# Designing a minibinder for a Streptomyces arginine–tRNA ligase

The target, arginine–tRNA ligase from Streptomyces: MNRFWGWGRGSHDRPRITDEHLVQREGNPFFRVRYAHARTRALSRNAAQLGFTGVPGTEDGAGVETGALLDALDTYPHALAAAARHRAPDRLTRHLVTVADALLAFQHTVLPLGDEKPSAAHRSRLALAEAAGTVLAGGLSLLGIDAPEHL

The starting binder: MKKELRERLEEMLAELRRMKERGVSLEEFIEKVEEDRDEFREDFGFLIGFILLAVKILEEVFERENQ

A model of the two together, with the target as the first chain:
């Protein structure tokens, strides 16, 4: 049901290619959520090429980006309950956007830079990114939307 | 200590699956998930593992209630 966000529509129908592309990117939360999910898959592939995998660890959430992502994942069950209680899929979508934004702000910390070797912190951060990817994919599935491996 | 937390995680997930099979409401399920995750707060990795596995079960309960 890819028209999930268009039900009960207003009078807007505008197929201008430039404006529609911008509106689709900004007014279509699915693009941002799908993009963030694809980014988590890319992180996993890049980590594998660098010879490491995600390993949950005791690394603390010292970075601000880590804390925001953890908070978003931690509150996902509550967001699901609210969406179900109010029959309001937009509540789920808003939370997935929150997860996506937190992931995108966090993703730069996941892979070793330059000559760095993978550390326990890199492995822990990859595990967190992969958890975000799982939540994003599951949420999209509940909304009837595919979660692609690329792009 | 990690061994004990892993055993606790497996027990909690089995309990969550039994709750799903009994047909408990989504709200009751969520309350249990929130209570159980607090036990893993001191171990970042088990907290993440709990969230991931519990979310899969939650999604099944969510779909049941929103058919």
């Amino acid at each position: 049901m890819n028209r999930f966000w268009g039900w009960g529509r207003g009078s807007h129908d505008r197929p201008r290619i430039t404006d529609e592309h911008l509106v689709q990117r900004e007014g279509n939360p699915f693009f941002r959520v799908r993009y963030a999910h694809a980014r988590t898959r890319a992180l996993s592939r890049n980590a594998a090429q660098l010879g490491f995998t995600g390993v949950p660890g005791t690394e603390d959430g010292a970075g601000v980006e880590t804390g925001a992502l953890l908070d978003a994942l931690d509150t996902y069950p509550h967001a699901l309950a609210a969406a179900a209680r109010h029959r309001a899929p937009d509540r789920l979508t808003r939370h997935l956007v929150t997860v996506a934004d937190a992931l995108l702000a966090f993703q730069h910390t996941v892979l070793p830079l330059g000559d760095e070797k993978p550390s326990a912190a890199h492995r822990s951060r990859l595990a967190l990114a992969e958890a975000a990817g799982t939540v994003l994919a599951g949420g999209l599935s509940l909304l009837g939307i595919d979660a692609p491996e690329h792009l | 200590m990690k061994k004990e937390l892993r055993e606790r995680l497996e027990e909690m997930l089995a309990e969550l699956r039994r709750m799903k099979e009994r047909g408990v409401s989504l709200e009751e399920f969520i309350e249990k998930v929130e209570e159980d995750r607090d036990e893993f707060r001191e171990d970042f990795g088990f907290l993440i593992g709990f969230i991931l596995l519990a979310v899969k079960i939650l999604e099944e309960v969510f779909e049941r209630e929103n058919q």

Every structure and every effect on binding described here is computed, not measured.

## The C-terminal part of the binder's third helix

In the computational model, does E to D at position 63 of the binder tighten or loosen the complex? Neither; the modelled complex is about as stable as before. D keeps the negative charge on a shorter side chain, and neither version has a reliable placement on the target. The starting design remains the running best.

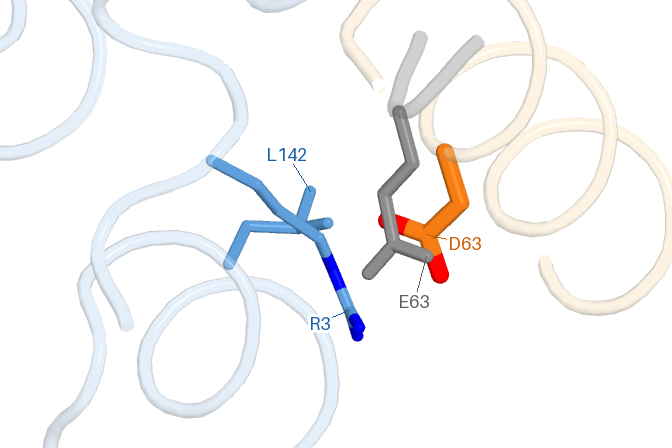
E to D at position 63 near target R3 and L142, with the old side chain gray, the new one orange and target residues blue. Each close-up shows one of several predicted models, with close polar atoms joined by dashes; the text counts only contacts that most of the models share.

Which word fits the predicted binding with N to M at position 66: stronger or weaker? Stronger. The binder now has a defined placement, with M66 lying against target F4, W5, A84 and R87. A flexible, nonpolar chain probably suits these rings and hydrocarbon surfaces better than a short polar amide does. This variant becomes the running best.

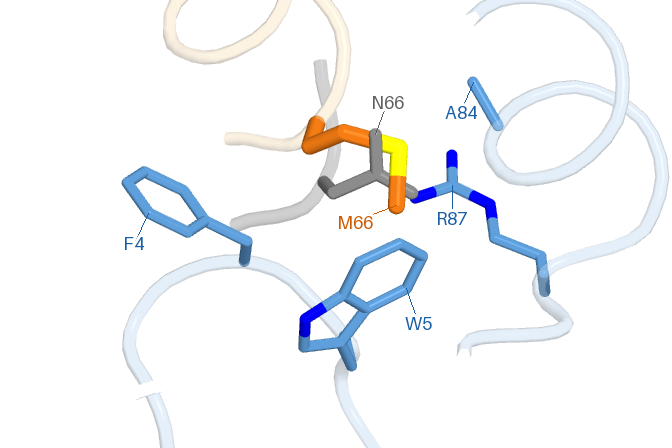
N to M at position 66, with target F4, W5, A84 and R87.

Weaker or stronger in the prediction: the binder with F to H at position 46, E to K at 59 and E to G at 63? Much weaker, and its placement becomes uncertain. In the running best, F46 has no lasting contact, E59 hydrogen-bonds to target Y76 and touches G138 and L142, and E63 meets target F4 and L142. Reversing a charge or putting glycine in a helix could each do harm, but the three replacements cannot be separated.

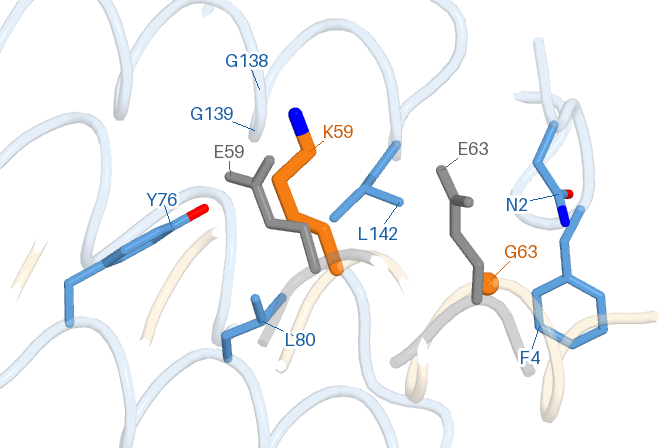
E to K at position 59 and E to G at 63, with target residues including F4, Y76 and L142.

Does L to I at position 58 tighten or loosen the modelled complex? It loosens it. L58 rests on target P77 and L80, whereas the variant has no dependable position. Isoleucine is just as large and nonpolar but branches closer to the backbone, so shape probably matters here.

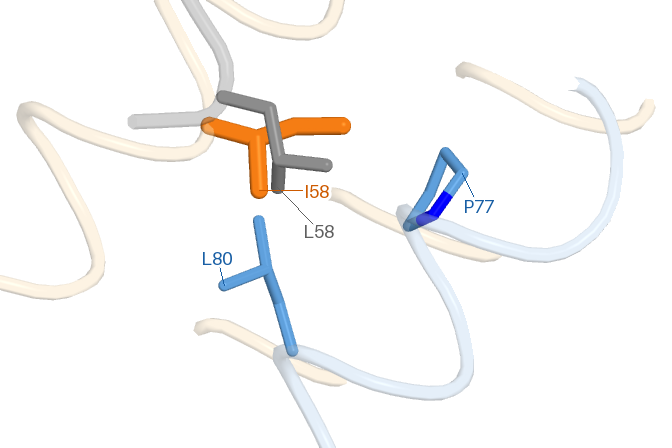
L to I at position 58, with target P77 and L80.

Is predicted binding stronger or weaker with R to Y at position 37, E to W at 63 and M to W at 66? Far weaker, with no trustworthy arrangement of the complex. The binder gives up the salt bridge from R37 to target D74, while bulky rings replace the flexible chains beside target F4, W5 and L142. Lost charge pairing and crowding are both plausible causes.

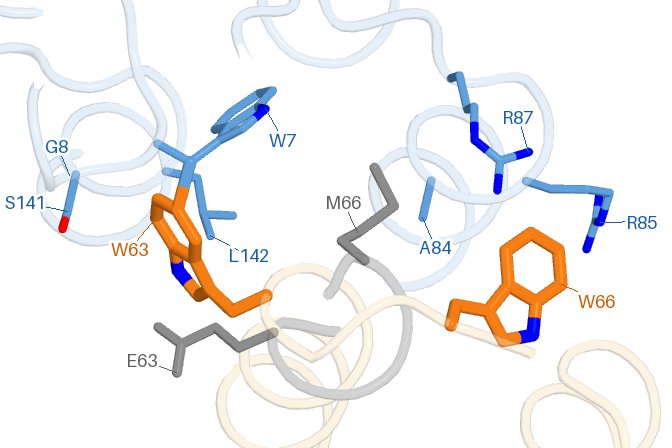
E to W at position 63 and M to W at 66, with target residues including W7, A84, R87 and L142.

Weaker or stronger, as computed: the binder with M to I at position 66? Weaker. M66 reaches target F4, W5, A84 and R87, but I66 holds no steady contact. Being nonpolar is apparently not enough; this position seems to need the reach of methionine's unbranched chain.

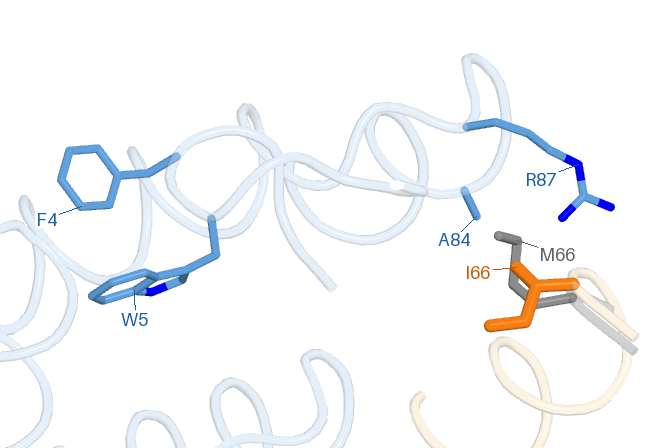
M to I at position 66, with target F4, W5, A84 and R87.

## The second helix and its neighbors

In the model, does E to G at position 34 tighten or loosen the complex? It loosens it, leaving the binder's position in doubt. E34 hydrogen-bonds to target H78, which glycine has no side chain to reach. Glycine may also unsettle the binder's second helix, so the lost bond need not be the cause.

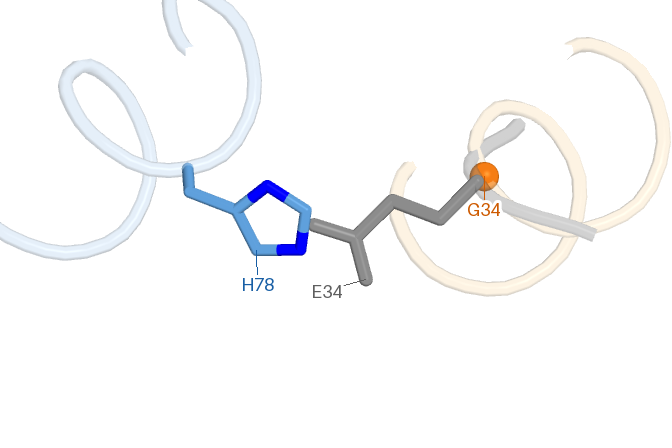
E to G at position 34, with target H78.

What should we expect of binding with K to R at position 2, I to P at 48 and F to M at 62: stronger or weaker? Weaker, and the model cannot settle on a placement. K2 has no regular partner, but I48 touches target L128, and F62 sits among target W5, L80, A84 and L142. Proline disrupts helices and methionine lacks the broad face of a ring, though this trial isolates neither effect.

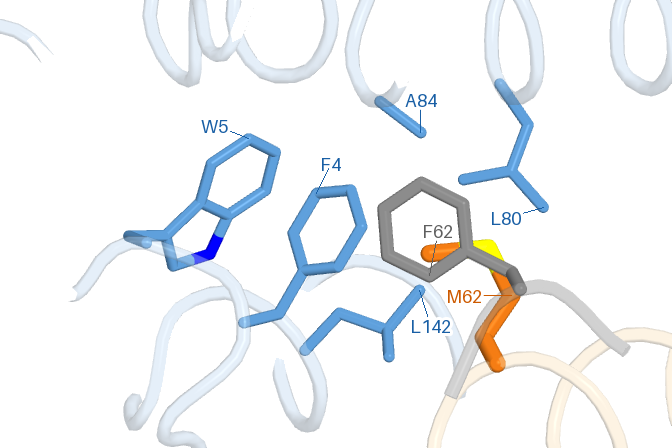
F to M at position 62, with target F4, W5, L80, A84 and L142.

Weaker or stronger in the model: the binder with I to W at position 30? Weaker. I30 sits against target A81, and with tryptophan the docking becomes unreliable. The large double ring probably needs more room than there is between these two helices.

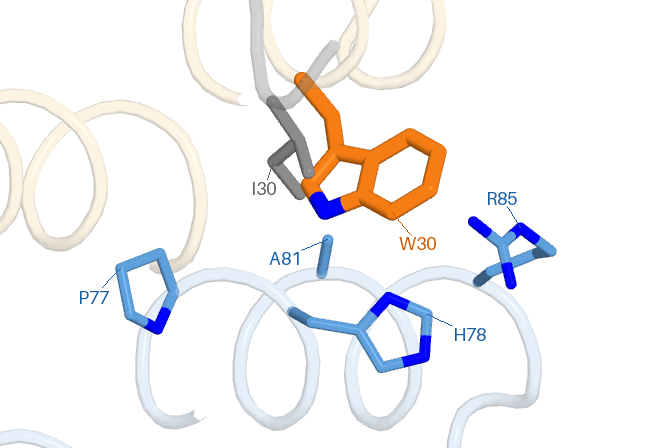
I to W at position 30, with target P77, H78, A81 and R85.

## Around target L70 and D74, and along the third helix

Does L to H at position 47 tighten or loosen the computed complex? It tightens it. L47 only touches target L70; H47 keeps that contact and adds a hydrogen bond to target D74. Histidine seems well suited to a spot where a nonpolar residue borders an acidic one, offering a ring to the first and a donor to the second. The running best now carries H47 and M66.

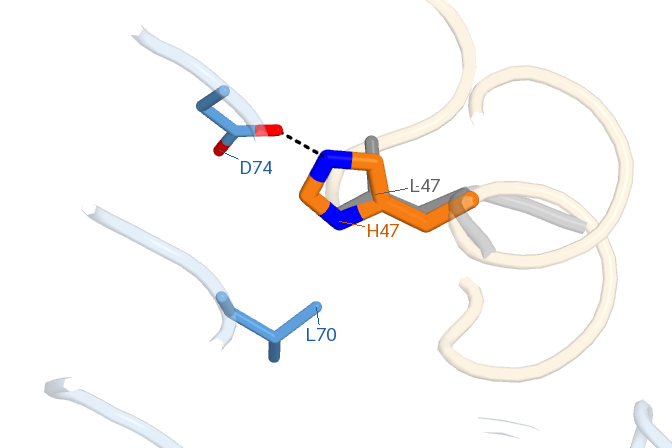
L to H at position 47, with target L70 and D74.

Stronger or weaker: which describes predicted binding with H to N at position 47? Weaker. Asparagine can also donate a hydrogen bond, yet N47 keeps hold of neither target L70 nor D74. The binder shifts, its I48 gaining target A131 while its F44 leaves target L70, S124 and L128. The size and shape of histidine's ring seem to matter along with its polarity.

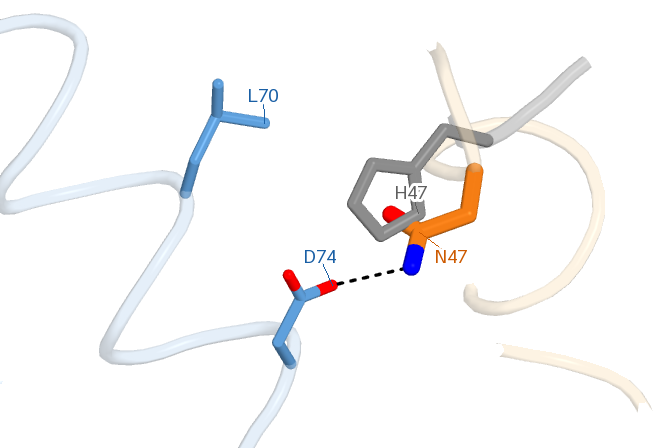
H to N at position 47, with target L70 and D74.

Weaker or stronger, by prediction: the binder with F to H at position 62? Much weaker. F62 nestles among target F4, W5, L80, A84 and L142, while the histidine variant finds no convincing placement. A smaller ring containing polar nitrogens is probably a poor match for such nonpolar surroundings.

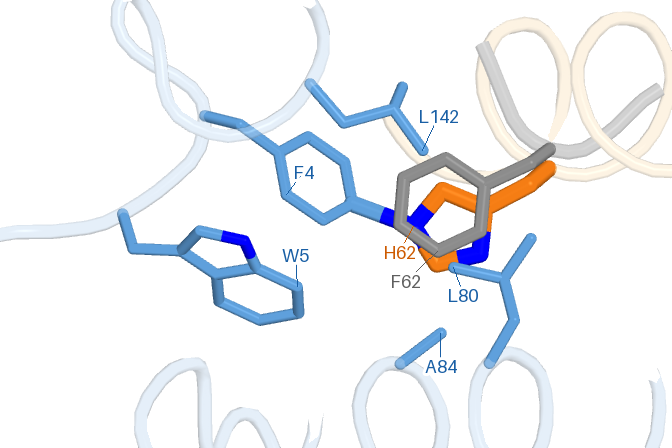
F to H at position 62, with target F4, W5, L80, A84 and L142.

Do R to T at position 37, H to L at 47 and I to M at 48 tighten or loosen the modelled complex? They loosen it greatly, and its arrangement becomes uncertain. In the running best, R37 hydrogen-bonds to the backbone of target D74, H47 bonds to the same residue, and I48 meets target L128. We already know that leucine is the poorer choice at 47. Removing both bonds to D74 may compound the loss, but the shares of T37 and M48 are unknown.

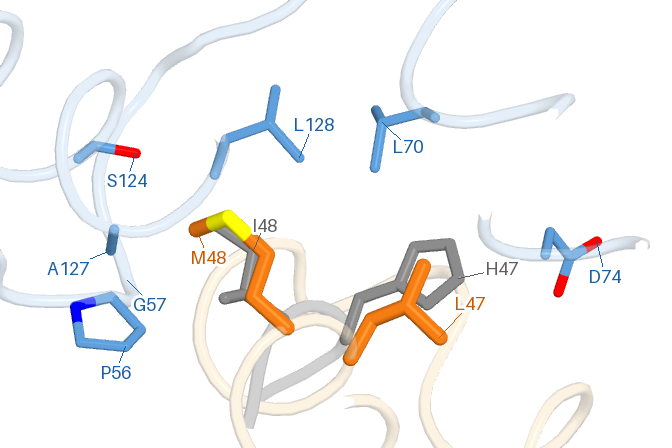
H to L at position 47 and I to M at 48, with target residues including L70, D74 and L128.

Is computed binding stronger or weaker with E to Y at position 27, R to W at 37 and F to S at 44? Far weaker, with no reliable docking. These replacements remove the salt bridge from E27 to target R85, the bond from R37 to target D74, and the ring that F44 lays against target G61, T66, L70, S124 and L128. With so much altered, no single replacement can take the blame.

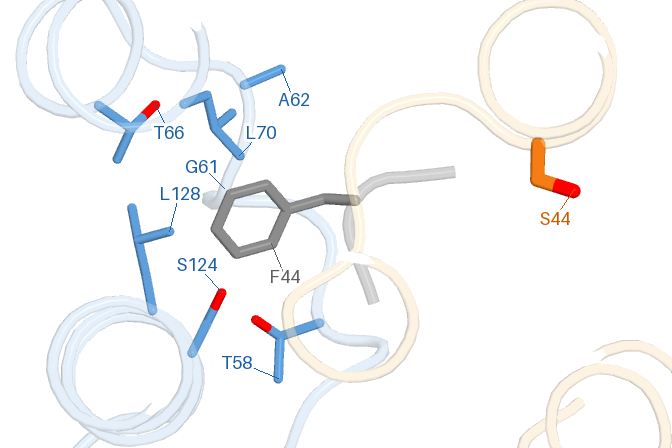
F to S at position 44, with the variant laid onto the earlier design's pose beside target residues including L70, S124 and L128.

Weaker or stronger, in the computation: the binder with E to R at position 59? Much weaker. Both side chains touch target G138, so the local contact does not explain the drop. The binder does move: its F46 and H47 pick up target L70 and P56, respectively, and its F44 loses target L70, S124 and L128. A long, positive side chain may be hard to accommodate here, which would also fit the earlier variant containing K59.

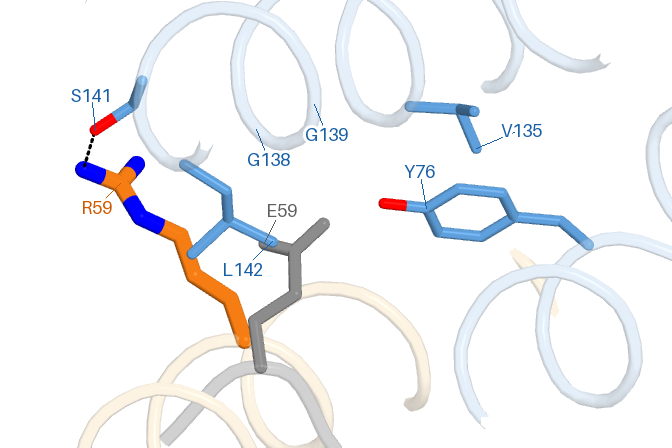
E to R at position 59, with target residues including Y76, G138 and L142.

## Along the target helix from L70 to R85

In the computational model, does F to Y at position 62 tighten or loosen the complex? It tightens it. Y62 keeps target L80, A84 and L142, and trades target F4 and W5 for A83 and L92. As the binder shifts, its L26 gains target R85 and its F46 gains L70 and D74, while its I30 leaves target P77 and its R37 leaves D74.

No hydrogen bond appears for the new hydroxyl, so the gain may come from a better seating of the ring. Unlike histidine, tyrosine retains the full six-carbon ring of phenylalanine. Y62 joins the running best.

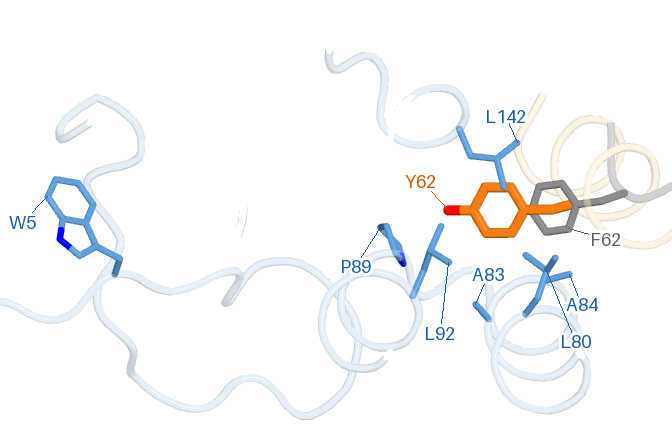
F to Y at position 62, with target residues including L80, A83, A84, L92 and L142.

Which word suits the predicted binding with I to V at position 30, G to E at 45 and E to N at 59: stronger or weaker? Stronger. The smaller V30 touches target P77 as well as A81, and E45 reaches target P56, where glycine had no steady contact. N59 gives up target G138, keeps L142 and hydrogen-bonds to Y76.

The binder shifts again. Its V33 meets target P77 and its R37 regains D74, while its L26, E34 and F46 let go of target R85, H78 and L70, respectively. A closer fit and a steadier helix without glycine could both contribute, but the credit belongs to the set, and all three enter the running best.

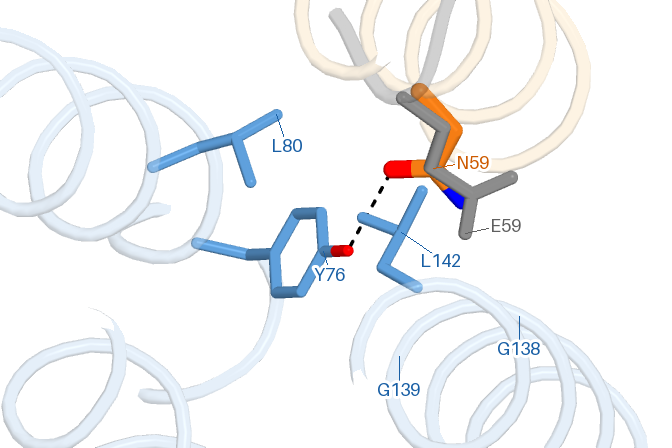
E to N at position 59, with target Y76, L80, G138, G139 and L142.

Weaker or stronger, as modelled: the binder with E to Q at position 27? Neither; they are about equal. The salt bridge to target R85 becomes a hydrogen bond, suggesting that a neutral polar partner is enough. The running best keeps E27.

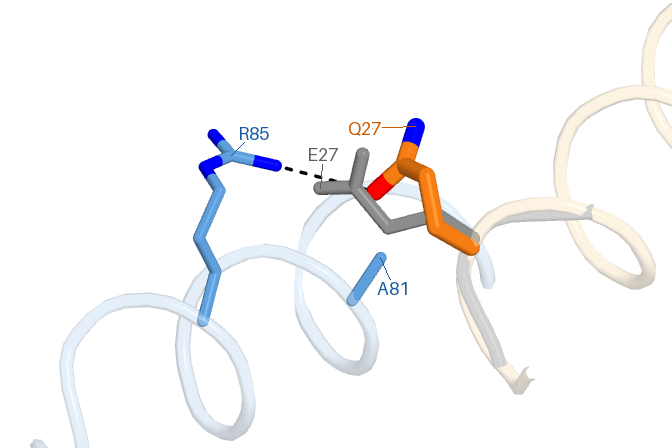
E to Q at position 27, with target A81 and R85.

Does F to L at position 44 tighten or loosen the predicted complex? Neither; its stability is essentially unchanged. L44 keeps target L70 but drops S124 and L128, so those contacts seem dispensable in this design. That cautions against blaming their loss for the weaker predictions with N47 and R59. The running best keeps F44.

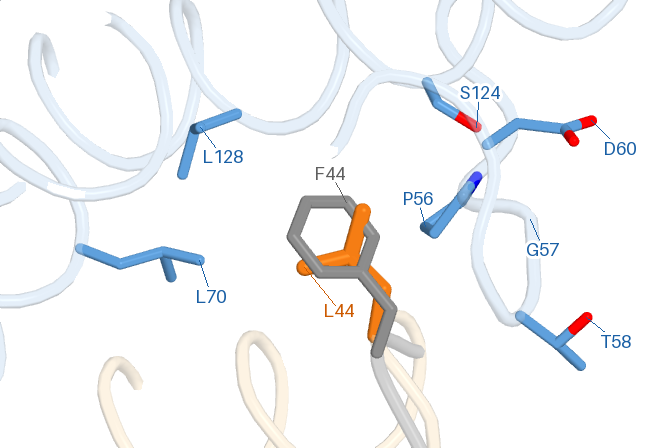
F to L at position 44, with target residues including L70, S124 and L128.

## What the target asks of a binder

The best design overall carries V30, E45, H47, N59, Y62 and M66. It has a confidently modelled interface and is predicted to bind far better than the start.

Its sequence: MKKELRERLEEMLAELRRMKERGVSLEEFVEKVEEDRDEFREDFEFHIGFILLAVKILNEVYEREMQ

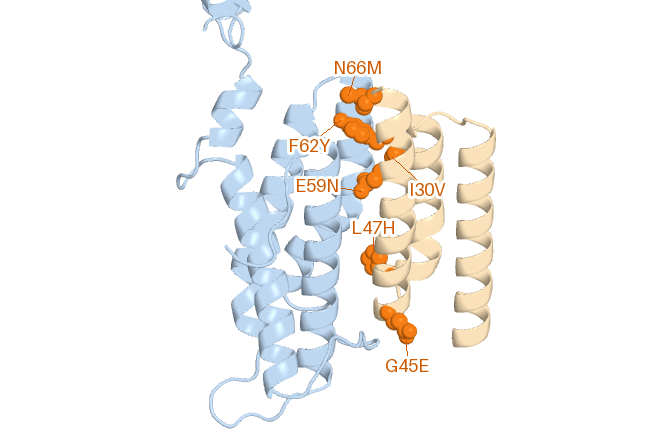
The whole final complex, with the target pale blue, the binder pale orange and side chains that differ from the start as orange spheres.

The predictions favor a largely nonpolar face on the binder's third helix. Its F44, I48, I51, L52, V55 and L58 cover target L70, L73, Y76, P77, L128, A131, T134 and V135. Further along, they favor tyrosine at 62 against target L80, A83, A84 and L142, and methionine at 66 against target A84 and R87. On the binder's second helix, L26, V30 and V33 offer modest nonpolar side chains to target P77, L80 and A81.

Polar groups do well in the models where they have partners. Target D74 takes hydrogen bonds from binder H47 and R37 and a salt bridge from R41, target Y76 bonds to binder N59, and target R87 bonds to the backbone of binder E65. Position 27 accepts E or Q opposite target R85, and position 44 accepts F or L.

The same predictions argue against tryptophan at 30, glycine at 34, asparagine at 47, isoleucine at 58 or 66, and especially arginine at 59 or histidine at 62. Histidine's opposite fortunes at 47 and 62 suggest the wider lesson: a side chain should match both the shape and the polarity of the patch it faces.